Q: What surface of the target does the binder cover?

A: It covers a largely hydrophobic patch of strands and neighbouring loops on a DUF6916 domain-containing protein from a Xanthomonadales bacterium. Every structure and binding outcome here is computed, not measured.

Q: The target sequence is: MSQTLDATLFRRCLGEEFRPQQPGLRALTLREVKDLGGDSTRADHQPFSLIFADPGAQVDDALPQAIYHLHNHQLGEVGIFLVCLGPDLKDAERPLLYEAIFS

The starting minibinder, 89 residues long, is: QKFGFSEDDLYELARLVKIFRGTLEALKTASEEELEQILSQMPHVIIEFEEFIKERGLSPDEKKDFYRKVKEAIKNDMTYEELKELMNQ

Predicted complex (target, then binder):
Amino acid sequence: MSQTLDATLFRRCLGEEFRPQQPGLRALTLREVKDLGGDSTRADHQPFSLIFADPGAQVDDALPQAIYHLHNHQLGEVGIFLVCLGPDLKDAERPLLYEAIFS
Amino acid sequence: QKFGFSEDDLYELARLVKIFRGTLEALKTASEEELEQILSQMPHVIIEFEEFIKERGLSPDEKKDFYRKVKEAIKNDMTYEELKELMNQ
């Protein structure tokens, strides 16, 4: 049975590790869950996005855009399409940021 | 033309450019199984671009210049710094 992934579920995982199943890839931390689409009244559909951070990565470590199978201790394995946004220039650690959109 | 974008506006725009470009690139190698998941994001990215423009009240000349620059930024996969410089021309 596939789990319905919604923003409330991911908000329970804020700050938690999401580890790629592929060996050698760095773990990501869920930094933010953003509601998208403003004040939409579609009761059965609320788009949202996730921001993941990799604070130890260099720019050359950026993952290419793809679906990654990530393990999180609450959710188990989830397949998430990630796009690298580049380093967060507002953060002294310059973590690489990734976004996933669930629309 | 300068648009008067704040730093936050430029970060948001850079994000949209990266997501739009990344989605297009991923489609080049997507399996049939992956296609539905990747394509499902595209309508929302388009809506966010439209809302970005609408919220900032660009004149017709500004909008034409904005779209030209956004197309350039997507084509060249611009960094935040490159986009910032482009939008200040």

How do they meet?

A: Binder helix 1 lies across target F81, L85, E99 and I101 and reaches the loop carrying L89 and K90. Helix 2 runs from target I67, over F81 and I101, to L36, P47 and S103. Each candidate makes replacements in the best binder so far, the template, and is compared with it.

Q: Binder K18 rests on target L85, and binder I38 on target F81. What is the expected outcome of K18L+I38S?

A: Binding is likely much impaired, so the template stays. No reliable bound arrangement emerges. Serine may leave the target's aromatic ring poorly covered, but either replacement could be responsible.

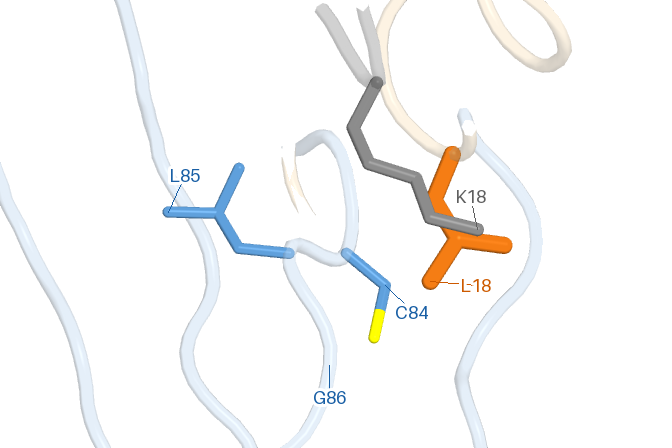
K18L beside target C84, L85 and G86, with the old side chain gray, the new one orange and target residues blue. Throughout, dashed lines are the polar contacts of just the one model drawn; the text goes by what most predictions agree on, which may be fewer bonds.

Q: Binder E34 touches target I67, while binder Q41 contacts target F81 and I101 and hydrogen-bonds to the latter's backbone. In which direction does E34D+Q41I push binding?

A: Upward, by prediction, and this becomes the template. Both positions keep their packing partners, although binder positions 37 and 41 lose hydrogen bonds to the target backbone. Isoleucine plausibly suits two hydrophobic neighbours better than glutamine does, but its contribution is not isolated.

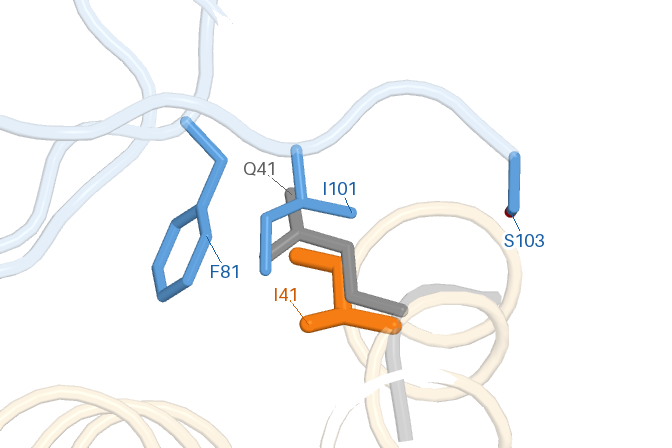
Q41I with target F81, I101 and S103.

Q: Binder I19 sits against target L85, E99 and I101, and binder E48 grazes target L36. Is I19L+E48Q favourable?

A: Yes, it is predicted to be favourable, and both are carried forward. L19 trades target L85 for V83, Q48 grazes target L36 and I101, and binder A26 gains target Q65, while binder S40 loses its backbone hydrogen bond to target S103. Leucine's shape may fit better, or removing a charge near hydrophobic residues may help.

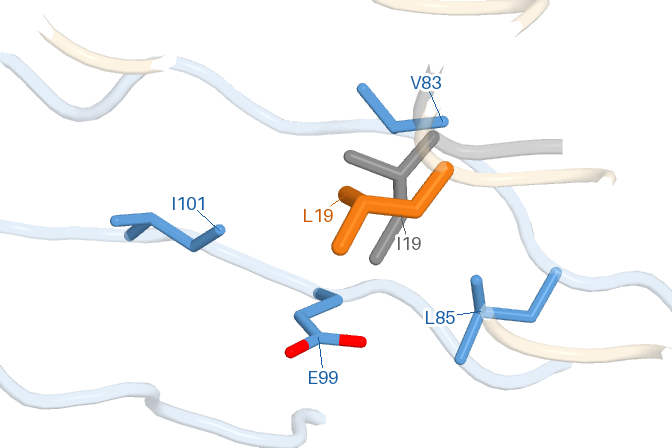
I19L among target V83, L85, E99 and I101.

Q: Binder Q37 leans on target I67, and binder I38 on target F81. Should Q37M+I38L count as a gain of binding?

A: No, the computed effect is neutral, and the template stands. Both contacts persist, and M37 also reaches target F81, while binder A26 loses target Q65. Position 38 seems to accept another hydrophobic residue of the same size.

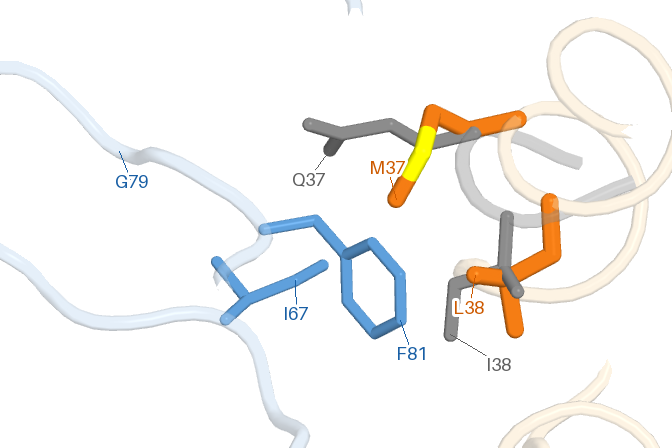
Q37M+I38L with target I67, G79 and F81.

Q: Binder D8 forms a salt bridge with target K90, and binder T23 touches target F81. Does D8Y+T23W cost affinity?

A: Yes, predicted affinity falls, and the pair is dropped. Y8 has no stable partner and W23 only brushes target F81 and V83, though binder E25 gains target Q65. The larger rings apparently offer little in exchange for the lost charge pair and packing.

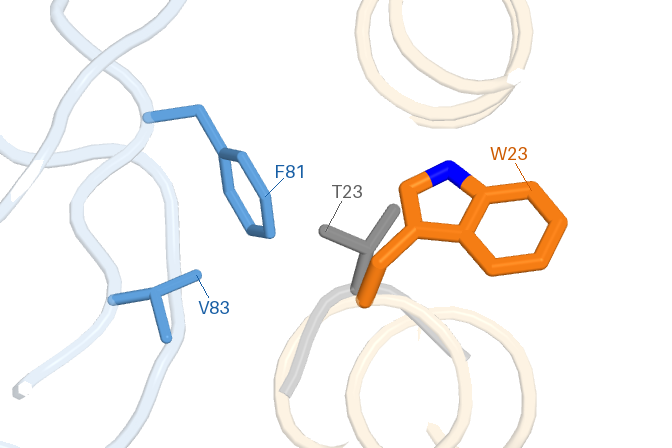
T23W near target F81 and V83.

Q: Binder L19 contacts target V83, E99 and I101, and binder A26 contacts target Q65 and F81. With L19V+A26L, is binding predicted to drop?

A: Yes, it is predicted to drop sharply, so neither is kept. V19 retains only target E99. L26 adds target A66, but binder Q37 loses target I67. Valine may be too short to reach the hydrophobic strands, and the bulkier L26 may shift the helices.

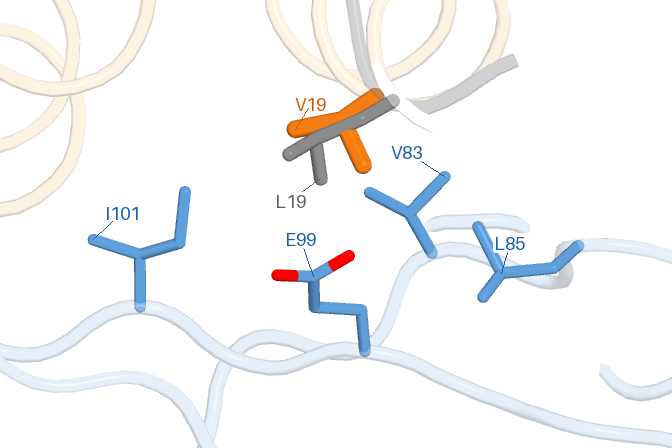
L19V with target V83, L85, E99 and I101.

Q: Binder R15 lies on target L85 and salt-bridges target E99, close to the like charge of target K34. Binder Q48 skims target L36 and I101. What is expected of R15S+Q48L?

A: Binding is likely far weaker than the template's. S15 just brushes target L85 and L48 remains marginal, although binder Y11 gains a hydrogen bond to target D88. Losing arginine's reach and charge is the likeliest explanation, though the pairing leaves that unproven.

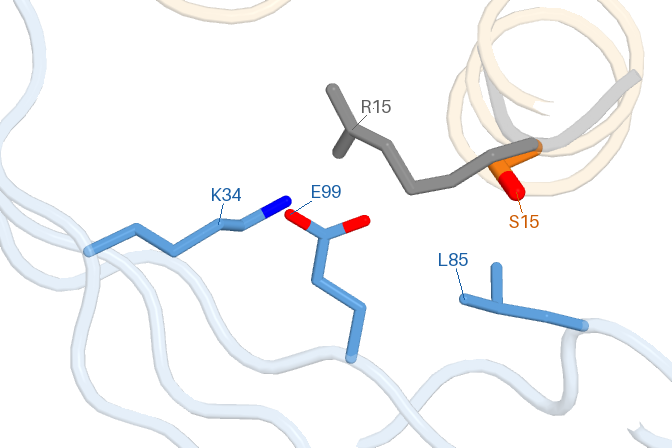
R15S near target K34, L85 and E99.

Q: Binder I38 covers target F81, and binder H44 meets target P47, I101 and S103. Which way does I38Q+H44L move binding?

A: Downward in the prediction, leaving the template in place. L44 adds target L36, but Q38 makes only glancing contact with target I67 and F81, and binder Q37 loses target I67. A polar amide is probably a poor partner for the aromatic ring.

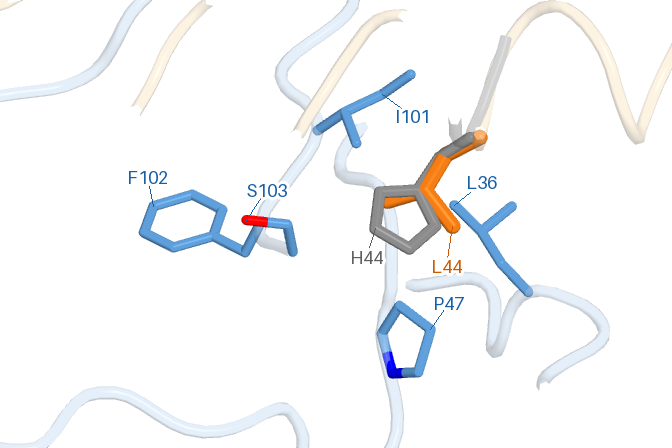
H44L with target L36, P47, I101, F102 and S103.

Q: Binder D8 pairs with target K90, and binder A26 sits against target Q65 and F81. Is D8Y+A26S a favourable change?

A: No, it is modelled as strongly unfavourable and is set aside. Y8 touches target K90 without a salt bridge, and S26 keeps only target F81. The missing charge pair and a hydroxyl beside a hydrophobic surface could both contribute.

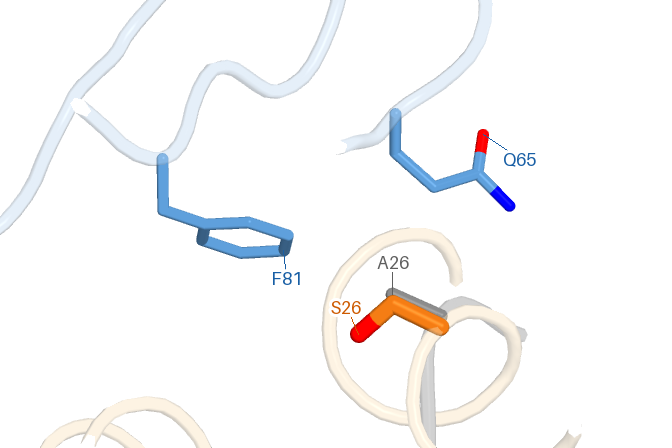
A26S beside target Q65 and F81.

Q: Binder L19 spans target V83, E99 and I101, and binder T23 meets target F81. Does L19A+T23I gain binding?

A: No, it is predicted to lose a great deal, and the template remains. The binder cannot be placed with confidence, so there are no contacts to interpret. A need for leucine's bulk would fit both this and the valine candidate, though each carries a second replacement.

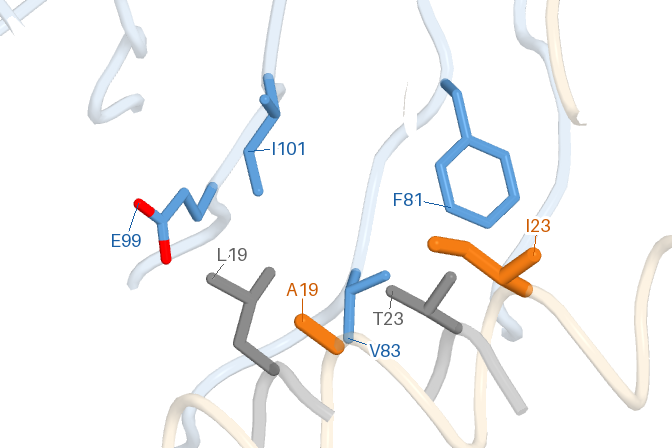
L19A+T23I with target F81, V83, E99 and I101.

Q: Binder H44 touches target P47, I101 and S103, while binder Q48 hardly reaches target L36 and I101. Is affinity lost with H44M+Q48Y?

A: Yes, computed affinity falls, and neither is adopted. M44 trades target S103 for L36. Y48 settles on target L36 and I101 and hydrogen-bonds to target E99. Despite new hydrogen bonds elsewhere, binder Y11 loses target L89 and binder R15 loses its salt bridge, perhaps because Y48 competes for the same carboxylate.

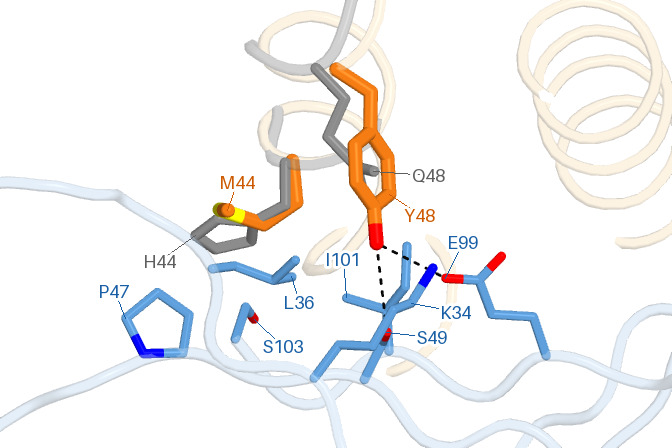
H44M+Q48Y among target K34, L36, P47, S49, E99, I101 and S103.

Q: Binder H44 has those same partners, and binder V70, in helix 3, has no steady target contact. Assuming H44V+V70A, does predicted binding drop?

A: No, it is predicted to rise, making this the template. V44 keeps target P47, I101 and S103, A70 stays off the interface, and binder L19 adds target L85. Compact valine may fit this edge better, or A70 may adjust the binder's own packing.

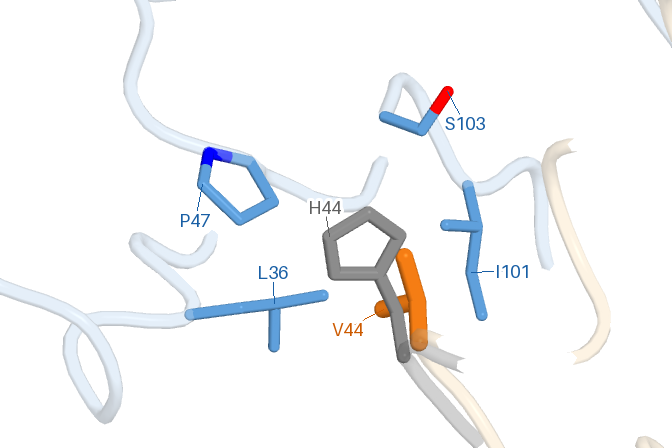
H44V with target L36, P47, I101 and S103.

Q: Binder F49 and E50, in helix 2, make no lasting target contact. What is the expected result of F49L+E50K?

A: Binding is likely comparable, so the template is retained. Neither new residue engages the target, which may explain why even a charge reversal is tolerated. Binder T23 picks up target F81 without evident benefit.

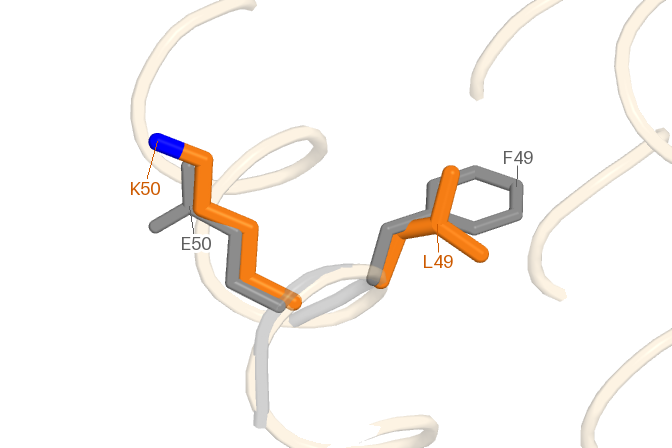
F49L+E50K, with no target residue close enough to draw.

Q: Binder S40 hydrogen-bonds to target S103, and binder M42 has no regular target partner. Where does S40G+M42L push binding?

A: Nowhere; predicted binding stays put, as does the template. G40 only grazes target S103, and L42 makes no steady contact. That hydrogen bond at the target's chain end appears dispensable.

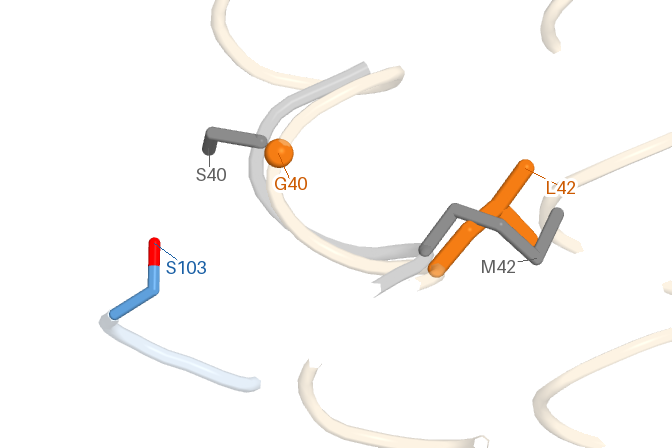
S40G+M42L with target S103.

Q: Binder G22 lightly touches target Q65, F81 and V83, and binder D34 rests on target I67. Would G22V+D34S favour binding?

A: No, the prediction is markedly unfavourable, and the pair is discarded. V22 presses on target Q65 and V83, while S34 scarcely reaches target I67. New contacts appear, including a salt bridge from binder E12 to target K34, but binder R15, A26 and Q37 lose packing on target E99, F81 and I67 respectively. Valine may wedge apart surfaces that glycine lets sit close.

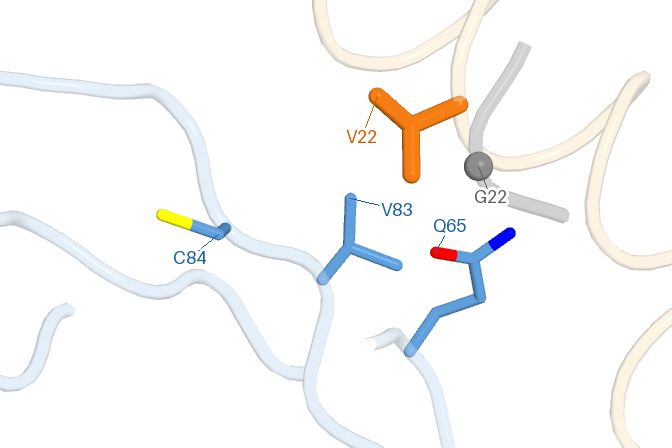
G22V facing target Q65, V83 and C84.

Q: Binder E7 has no stable target contact, and binder D34 touches target I67. Is E7F+D34I a gain-of-binding candidate?

A: No, modelled binding is neutral, and the template holds. F7 reaches target K90, I34 keeps target I67, and binder Y11 exchanges packing on target L89 for a hydrogen bond to target D88. Binder A26 and Q37 lose target Q65 and I67, so gains and losses may cancel.

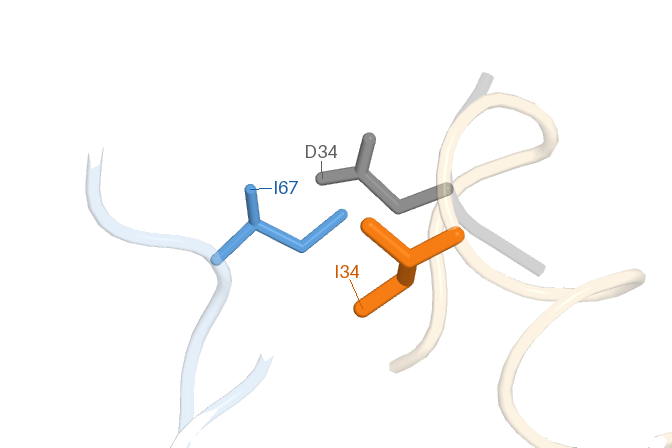
D34I beside target I67.

Q: Binder Y11 lies on target L89 and K90, and binder S40 bonds to target S103. Does Y11I+S40G give up affinity?

A: No, affinity is expected to hold, with no change of template. I11 keeps only target K90, G40 bonds to target S103 through its backbone, and binder A26 loses target Q65. The tyrosine ring seems inessential against this loop.

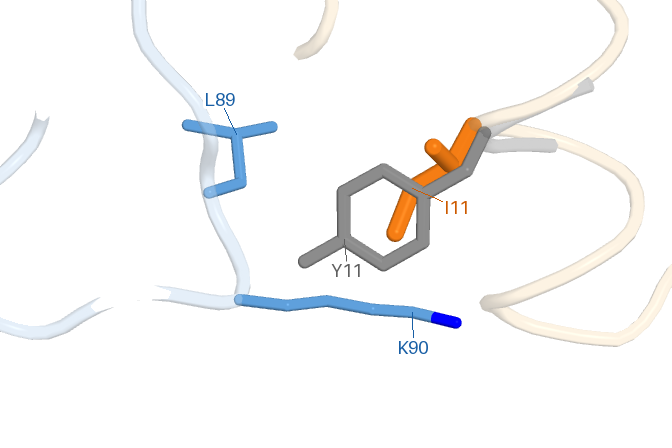
Y11I near target L89 and K90.

Q: Binder R21 lacks a steady target partner, while binder S40 has its bond to target S103. Is binding predicted to fall with R21G+S40G?

A: No, it is predicted to stay level, and the template is unchanged. G21 makes no lasting contact, G40 brushes target S103, and binder T23 gains target F81. Again the serine side chain appears to add little.

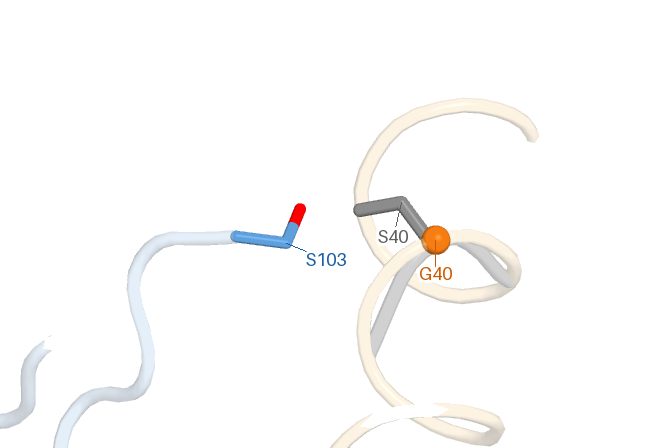
S40G beside target S103.

Q: Binder Q37 contacts target I67, and binder V45 just reaches target I101. How is Q37M+V45I expected to compare with the template?

A: It is likely comparable and is not carried forward. M37 keeps target I67, and I45 sits more fully on target I101. The contacts do not explain why this added packing brings no gain.

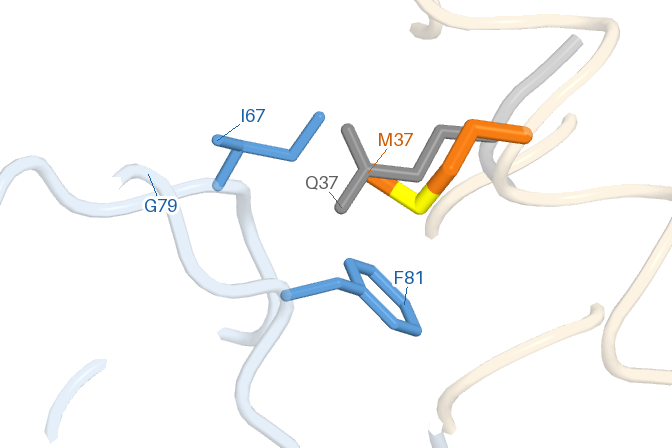
Q37M with target I67, G79 and F81.

Q: Which design is best overall?

A: It is the template carrying I19L+E34D+Q41I+H44V+E48Q+V70A, predicted to bind far better than the start, with a confidently modelled interface. Its sequence is: QKFGFSEDDLYELARLVKLFRGTLEALKTASEEDLEQILSIMPVVIIQFEEFIKERGLSPDEKKDFYRKAKEAIKNDMTYEELKELMNQ

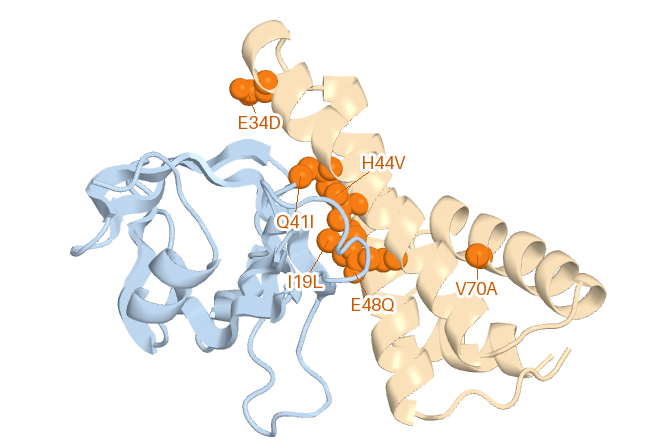
The whole final complex, with the target pale blue, the binder pale orange and side chains that differ from the start as orange spheres.

Q: What does this target want from a binder?

A: The predictions favour medium-sized aliphatic side chains over its hydrophobic strands. That means leucine at binder position 19 against target V83, L85 and I101, isoleucine or leucine at 38 on target F81, isoleucine at 41 across target F81 and I101, and valine at 44 beside target P47. They also favour keeping two salt bridges, binder R15 to target E99 and binder D8 to target K90, and the small binder residues G22 and A26 where helix 1 comes close. Binder positions 11, 37 and 40 are more forgiving.

Because replacements come in pairs, these individual preferences are inferences. With that caution, the predictions argue against shortening binder residue 19, making 38 polar, adding bulk at 22, 23 or 26, or trading either salt bridge for extra contacts elsewhere.